Designing a minibinder for the edge of the TsaE sheet

One residue short of the end of the target chain sits a histidine, whose ring can both form hydrogen bonds and nestle against other side chains. It marks one end of a site, made of an exposed strand and a neighbouring helix, on the tRNA threonylcarbamoyladenosine biosynthesis protein TsaE from Pseudomonadota.

Target sequence: MANLAREIAASSHASDVIGLKGTLGAGKSFFAKNFINFLQEKPTEILSPTFNLVYSYNTRKGEVFHFDLYRLKNAGELENIGFFDALKNGICLIEWPEIAKNFLKKNYTEIEIKTIAGKEEAREIRITHS

Starting minibinder, 83 residues: NEEEEAANGRYSEIIVTIEIPVPDEDEEEKEELTIPGPTVEVLAERSFLRLIETMIANYDEVSVEEKGGKLYIKMVKREKINQ

A model of the two together, with the target as the first chain:
Amino acid sequence: MANLAREIAASSHASDVIGLKGTLGAGKSFFAKNFINFLQEKPTEILSPTFNLVYSYNTRKGEVFHFDLYRLKNAGELENIGFFDALKNGICLIEWPEIAKNFLKKNYTEIEIKTIAGKEEAREIRITHS
Amino acid sequence: NEEEEAANGRYSEIIVTIEIPVPDEDEEEKEELTIPGPTVEVLAERSFLRLIETMIANYDEVSVEEKGGKLYIKMVKREKINQ
Repeated sequence: MANLAREIAASSHASDVIGLKGTLGAGKSFFAKNFINFLQEKPTEILSPTFNLVYSYNTRKGEVFHFDLYRLKNAGELENIGFFDALKNGICLIEWPEIAKNFLKKNYTEIEIKTIAGKEEAREIRITHS
Repeated sequence: NEEEEAANGRYSEIIVTIEIPVPDEDEEEKEELTIPGPTVEVLAERSFLRLIETMIANYDEVSVEEKGGKLYIKMVKREKINQ
């Protein structure tokens, strides 16, 4: 999965939005770490945005915003965390994108990561783009 | 922790399925996608199709199925984690 994250990062441009779906432990944060580290000049520790809702990183393709929307109660909270400004200004990686779906209509790639029963070390990944 | 270890490249097999809408006869915003076999017409941005074509070149197995107005591109890559 690290190679998939790097391939998608290499093809990304400013204003691209990537939604990460999947259960806890499916690999969303691992994908995000590899995506951001690949674009950085020097890899840094990638912090979990679960409690802070967003972290940003400077990369060779501009700023990358890493969101986790799991704890949001409604879409009205998105403006307070700078969500709409991030969409205009950089590449956005969004864990648990469902609450924001109505705002993710164009330049949006959705990546759903599923585990495979009986194959703990394998993943099934579904990609759509709009 | 166990979740991080599971995510850190212990995957033996990665199966990627990409779903792309296929145009009906009246649609004019068609693009060509190069796959193993024939070139096909799809509804997707050219930049996304270039990503797909790059992935196809780098994956071990590729199969394509058209079903229900969508093209399903299944790609499999096997990674060695125990040697």

Every structure and outcome here was predicted by computation, and none came from an assay.

In the starting model, the binder's first strand paired with target Arg123 to Ile127 through backbone hydrogen bonds. Its second helix lay against the target's first helix and reached that histidine, His129. Each design below mutated the running best, which at first was this starting sequence.

Design 1. With p.Ser12Met and p.Ile15Trp, predicted binding was essentially unchanged, and neither mutation was kept. Binder loop residue 12 traded a backbone hydrogen bond to target Glu121 for packing against Glu121 and Arg123, while Trp15 preserved the strand pairing. Binder Tyr11 lost several contacts, which may have cancelled any gain.

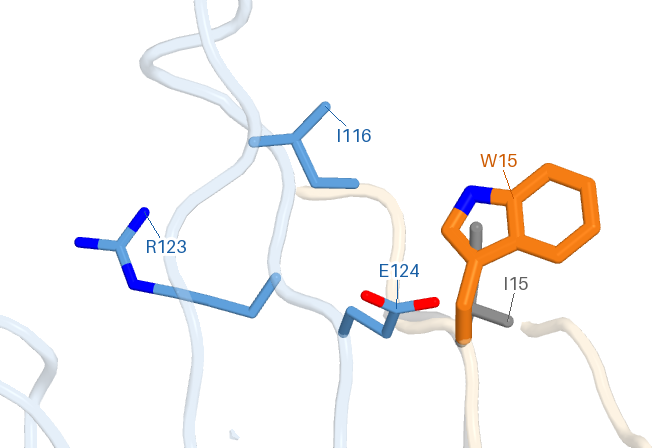
The p.Ile15Trp mutation, with the old side chain in gray, the new one in orange, and target Ile116, Arg123 and Glu124 in blue. The close-ups each come from a single predicted structure, whose polar contacts are dashed; a bond that most other predictions lack is treated as absent in the text.

Design 2. The pair p.Glu45Tyr and p.Phe48Tyr was predicted to weaken binding greatly. Binder Glu45, in a loop, had hydrogen-bonded to target His129, and Phe48, on the second helix, had rested against target Ile127 and His129. The mutant could not be placed reliably, so crowding by the tyrosines was only a possible explanation.

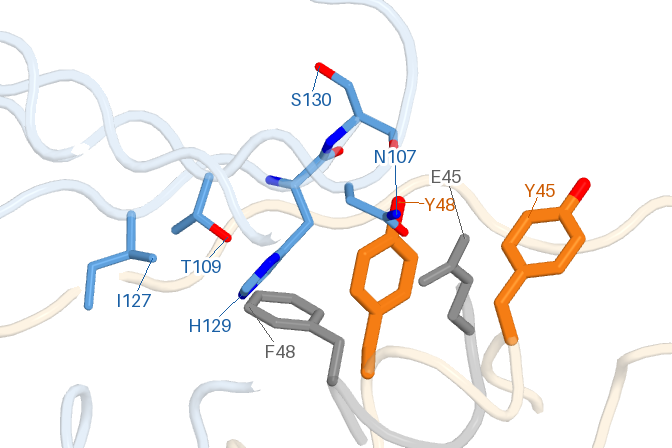
Mutations p.Glu45Tyr and p.Phe48Tyr near target Ile127 and His129.

Design 3. Carrying p.Glu45Thr and p.Met55Arg, this design was expected to be a weaker binder. Thr45 held target His129 through a backbone hydrogen bond, and binder residue 55, on the second helix, left target Leu4 for Glu7. Giving up a hydrophobic contact was a plausible cost, though either mutation could have been responsible.

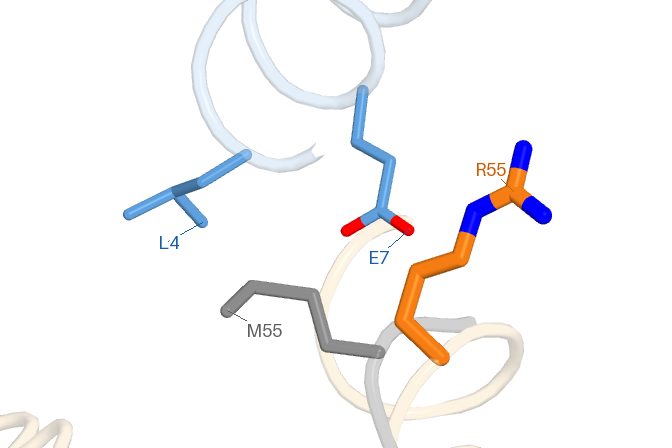
The p.Met55Arg mutation beside target Leu4 and Glu7.

Design 4. Combining p.Asn8Gly with p.Ser63Glu left predicted binding about the same, and the running best stood. Asn8, in the binder's first helix, had only grazed target Phe30, and neither Gly8 nor strand position 63 made lasting contact. Elsewhere, binder Glu79 gained a hydrogen bond to target Asn3 while binder Tyr11 lost contacts.

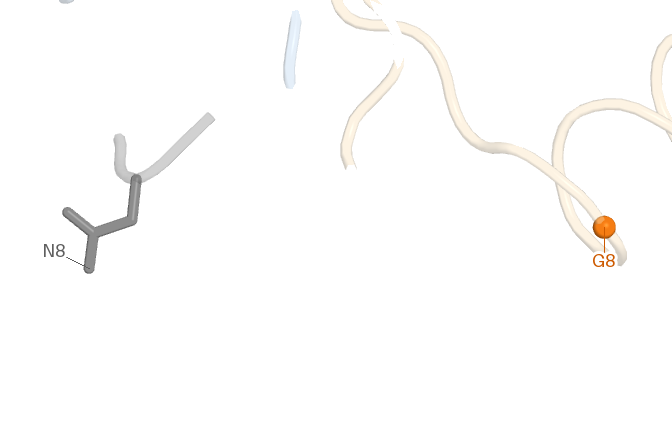
The p.Asn8Gly mutation, with the old binder overlaid on the new pose.

Design 5. On its own, p.Glu13Pro made no clear difference to predicted binding and was set aside. This binder loop residue exchanged a salt bridge with target Lys119 for packing against Ala122, retaining its backbone bond to Arg123. With binder Tyr11 losing contacts and Glu79 gaining one, the trade appeared roughly even.

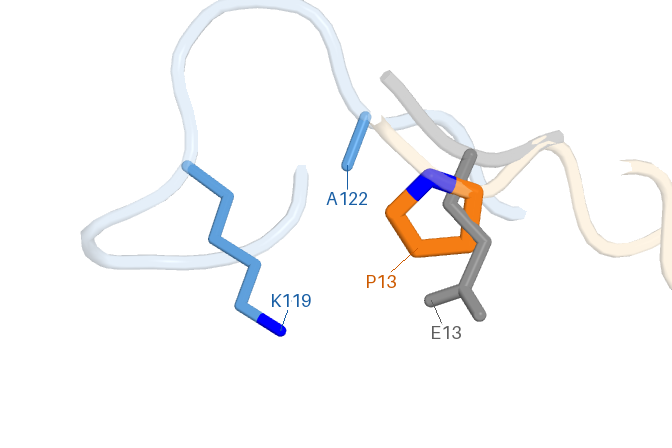
The p.Glu13Pro mutation with target Lys119 and Ala122.

Design 6. The design bearing p.Ile15Trp and p.Pro38Glu was predicted to bind more tightly and became the running best. Trp15 made the same backbone bonds to target Arg123 and Ile125 as isoleucine had, and position 38 stayed off the interface, so the contacts did not explain the gain. Removing a proline might have steadied the binder's third strand, but that was never tested alone.

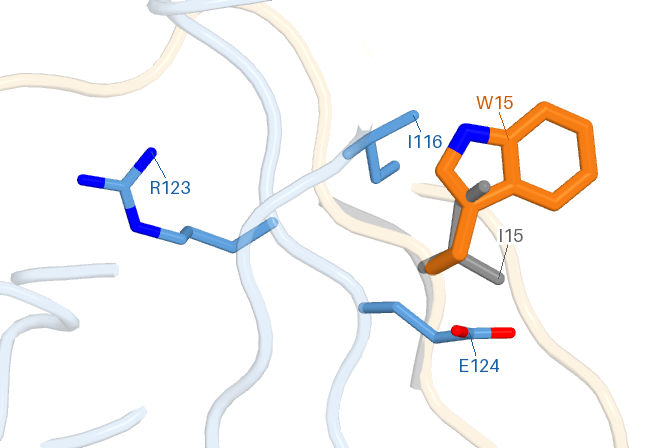
The p.Ile15Trp mutation beside target Ile116, Arg123 and Glu124.

Design 7. Introducing p.Met55Phe was predicted to weaken binding. The ring still touched target Leu4 and also reached Glu7, but binder Glu45 lost its hydrogen bond to target His129. Taken with design 3, this suggested that slender, uncharged methionine fitted against the target helix better than a bulkier residue.

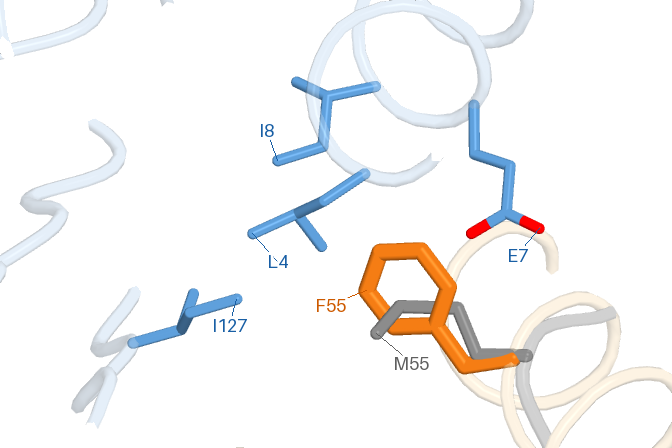
The p.Met55Phe mutation among target Leu4, Glu7, Ile8 and Ile127.

Design 8. Applied to the current running best, p.Glu13Pro was predicted to strengthen binding and was carried forward. Pro13 again met target Ala122, and its neighbours added contacts: binder Ser12, Ile14 and Trp15 with target Glu121, Arg123 and Glu124, respectively. Unlike in design 5, Glu13 had no salt bridge to surrender, so proline may have stiffened the loop at little cost.

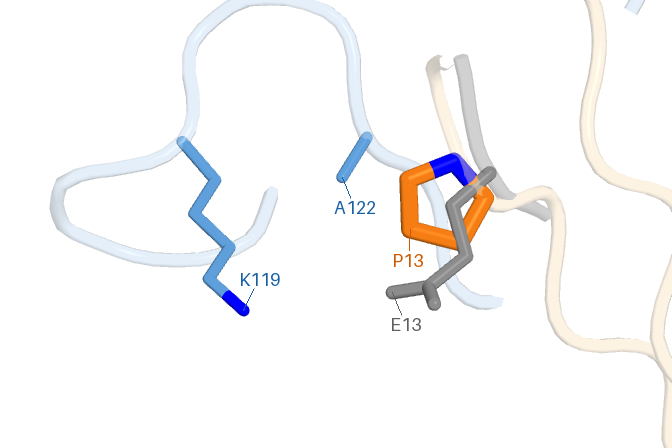
Target Lys119 and Ala122 alongside the p.Glu13Pro mutation.

Design 9. With p.Ile18Met and p.Glu79Ser, the design was expected to be a much weaker binder. Met18, on the pairing strand, maintained contact with target Ile127. In the binder's tail, however, the short Ser79 lost glutamate's hydrogen bonds to target Met1 and Asn3, and binder residues 12 to 14 shed contacts too. Releasing the target's N-terminus may have mattered, although Met18 could have contributed.

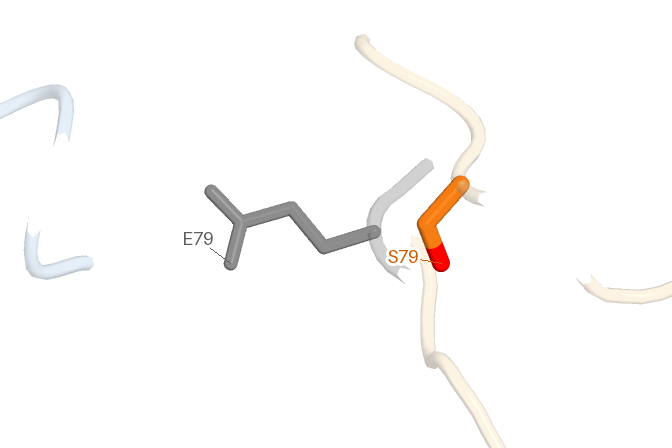
The p.Glu79Ser mutation, with the old binder superimposed on the new pose.

Design 10. Together, p.Ile20Val and p.Lys77Glu were predicted to strengthen binding, giving a new running best. Binder position 20 had no steady contact before or after. On the fifth strand, Lys77 had merely brushed target Asn3, whereas Glu77 lay against it and formed a hydrogen bond, as suits a carboxylate near an amide. The binder shifted, settling its Tyr11 against target Met1, Phe30 and Arg123 while its Ser12 and Tyr59 gave up contacts.

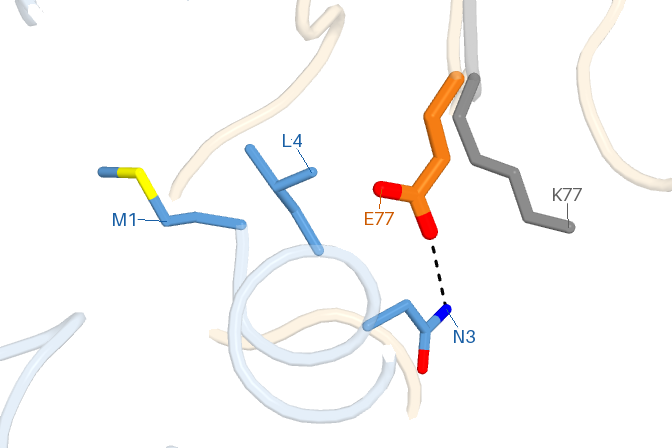
The p.Lys77Glu mutation near target Met1, Asn3 and Leu4.

Design 11. The design with p.Trp15Ile and p.Thr17Ile was predicted to bind more weakly. Both isoleucines kept the strand's backbone bonds and touched target Glu124, but the binder moved and its Tyr11 came away from target Met1, Phe30 and Arg123. Intact strand pairing was apparently not enough to preserve the wider fit.

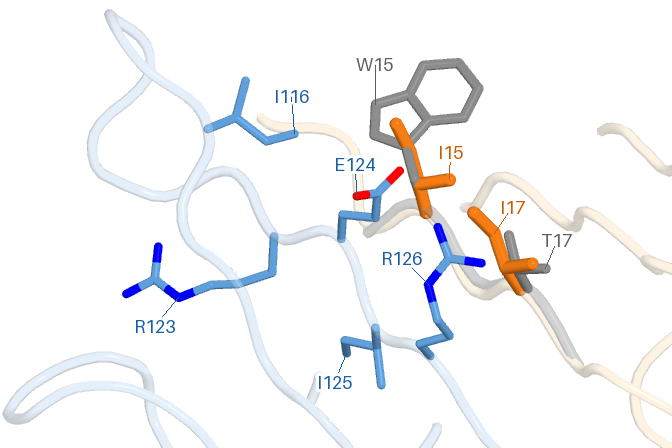
Mutations p.Trp15Ile and p.Thr17Ile with target Ile116 and Arg123 to Arg126.

Design 12. Pairing p.Ser12His with p.Glu19Asp was predicted to weaken binding sharply, and no trustworthy pose emerged. Binder Ser12 had made a backbone bond to target Glu121, while Glu19, on the pairing strand, had formed a salt bridge with target Arg126 and touched Thr128. Aspartate keeps the charge but is one carbon shorter and may have lacked the reach, though His12 could share the blame.

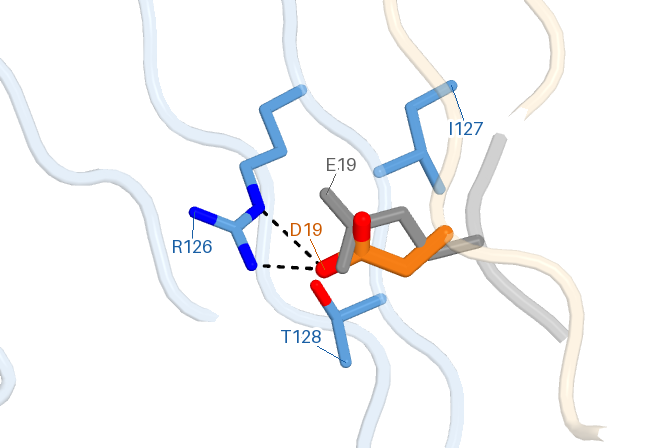
The p.Glu19Asp mutation with target Arg126, Ile127 and Thr128.

Design 13. The single mutation p.Glu19Arg gave a design expected to be a far weaker binder. It too could not be placed with confidence. Reversing the charge removed the acidic partner of target Arg126 and probably set two positive groups against each other. This time the loss could be traced to binder position 19 alone.

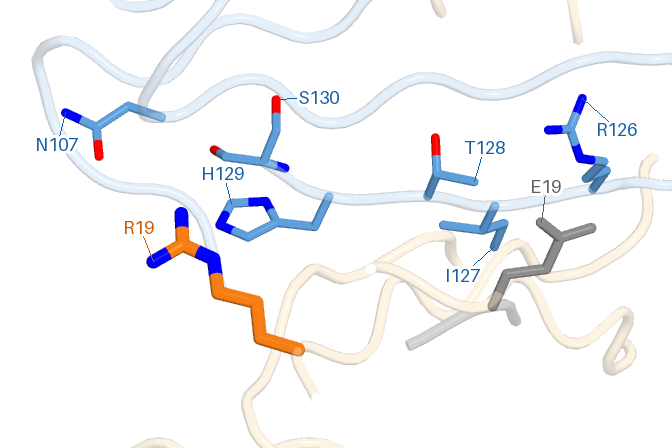
The p.Glu19Arg variant laid onto the earlier design's pose, near target Arg126, Ile127 and Thr128.

Design 14. The reversions p.Trp15Ile and p.Glu77Lys were predicted to weaken binding. Binder residue 15 stopped packing against target Glu124, and Lys77 lost the hydrogen bond to target Asn3. The pose shifted and binder Tyr11 again lost its packing. This was consistent with useful roles for Trp15 and Glu77, without separating them.

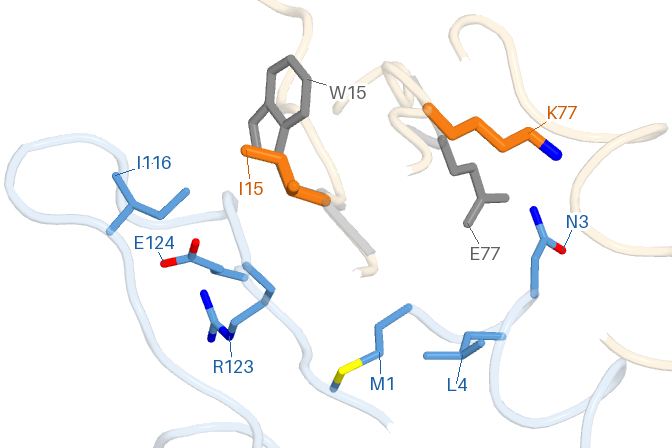
Mutations p.Trp15Ile and p.Glu77Lys with target residues including Asn3, Ile116 and Glu124.

Design 15. With p.Trp15Ile and p.Phe48Ala, the design was predicted to bind much more weakly. Ile15 retained tryptophan's contacts, but Ala48 lost target Ile127 and scarcely reached His129, which also lost its hydrogen bond with binder Glu45. Since the other designs restoring Ile15 suffered less, the missing phenyl ring was probably the larger cost.

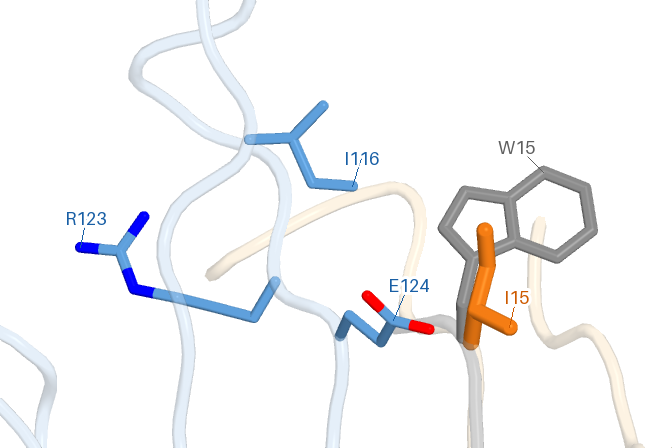
The p.Trp15Ile mutation beside target Ile116, Arg123 and Glu124.

Design 16. Mutations p.Phe48Met and p.Glu77Gly were predicted to weaken binding severely. Met48 touched target His129 but no longer Ile127, suggesting that a flexible chain could not cover both as the ring had. Gly77 let go of target Asn3, and binder Tyr11 lost its packing as the pose moved. New contacts along the strand did not appear to compensate.

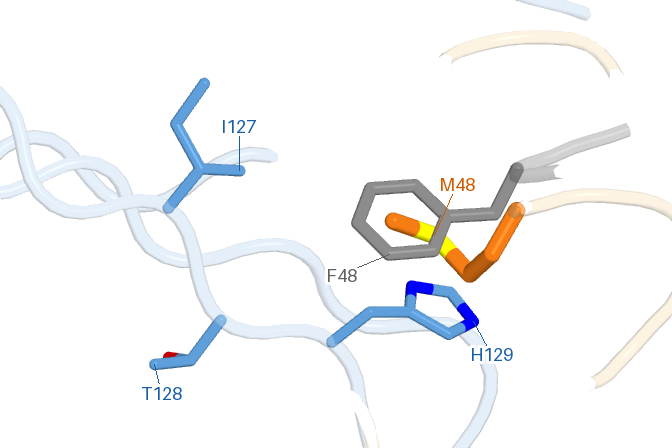
The p.Phe48Met mutation with target Ile127, Thr128 and His129.

Design 17. The design combining p.Gly9Ala and p.Glu45Arg was expected to be a much weaker binder. Arg45 abandoned target His129 for a salt bridge with Asp16, and the binder shifted, losing its Tyr11 packing. The new ion pair may have favored a poorer position. Binder residue 9 made no lasting target contact, but replacing its glycine could also have strained the loop.

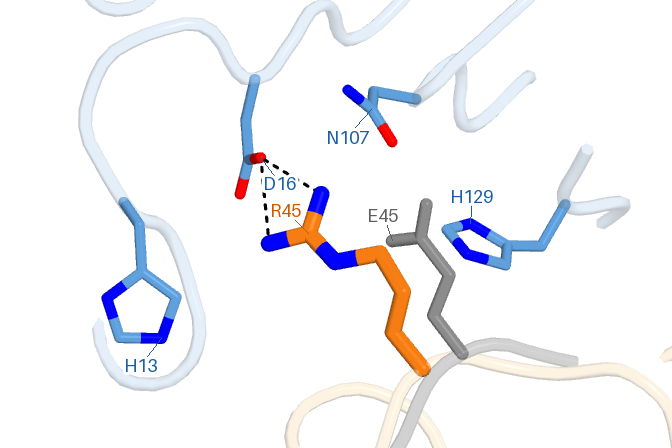
The p.Glu45Arg mutation among target His13, Asp16, Asn107 and His129.

The overall best was design 10, which carried p.Glu13Pro, p.Ile15Trp, p.Ile20Val, p.Pro38Glu and p.Lys77Glu. It was predicted to bind far more tightly than the start, with a confidently modelled interface.

Final sequence: NEEEEAANGRYSPIWVTIEVPVPDEDEEEKEELTIPGETVEVLAERSFLRLIETMIANYDEVSVEEKGGKLYIKMVEREKINQ

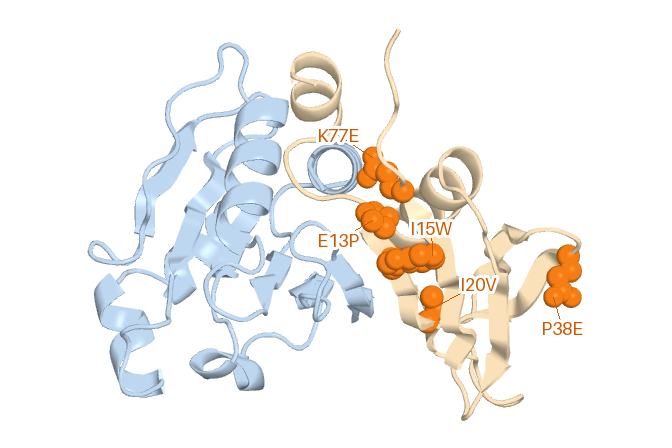
The final complex, with the target in pale blue, the binder in pale orange and side chains that differ from the start as orange spheres.

The predictions favored a binder whose residues 12 to 19 ran along target Glu121 to Thr128, joined by backbone hydrogen bonds, with hydrophobic side chains at 14, 16 and 18 covering target Ile125 and Ile127. Proline suited binder position 13 once Trp15 and Glu38 were present. Tryptophan at 15 and glutamate at 77, facing target Asn3, also appeared helpful, though neither was changed alone. Binder Tyr11 lay against target Met1, Phe30 and Arg123 in the best pose.

At the other end of the site, the predictions favored glutamate at binder position 19 opposite target Arg126, phenylalanine at 48 across target Ile127 and His129, glutamate at 45 bonding to that histidine, and methionine at 55 against target Leu4. They argued most directly against arginine at 19 and phenylalanine at 55. Paired mutations also cautioned against shortening Glu19 or replacing Glu45 or Phe48, even when the replacement brought a new contact.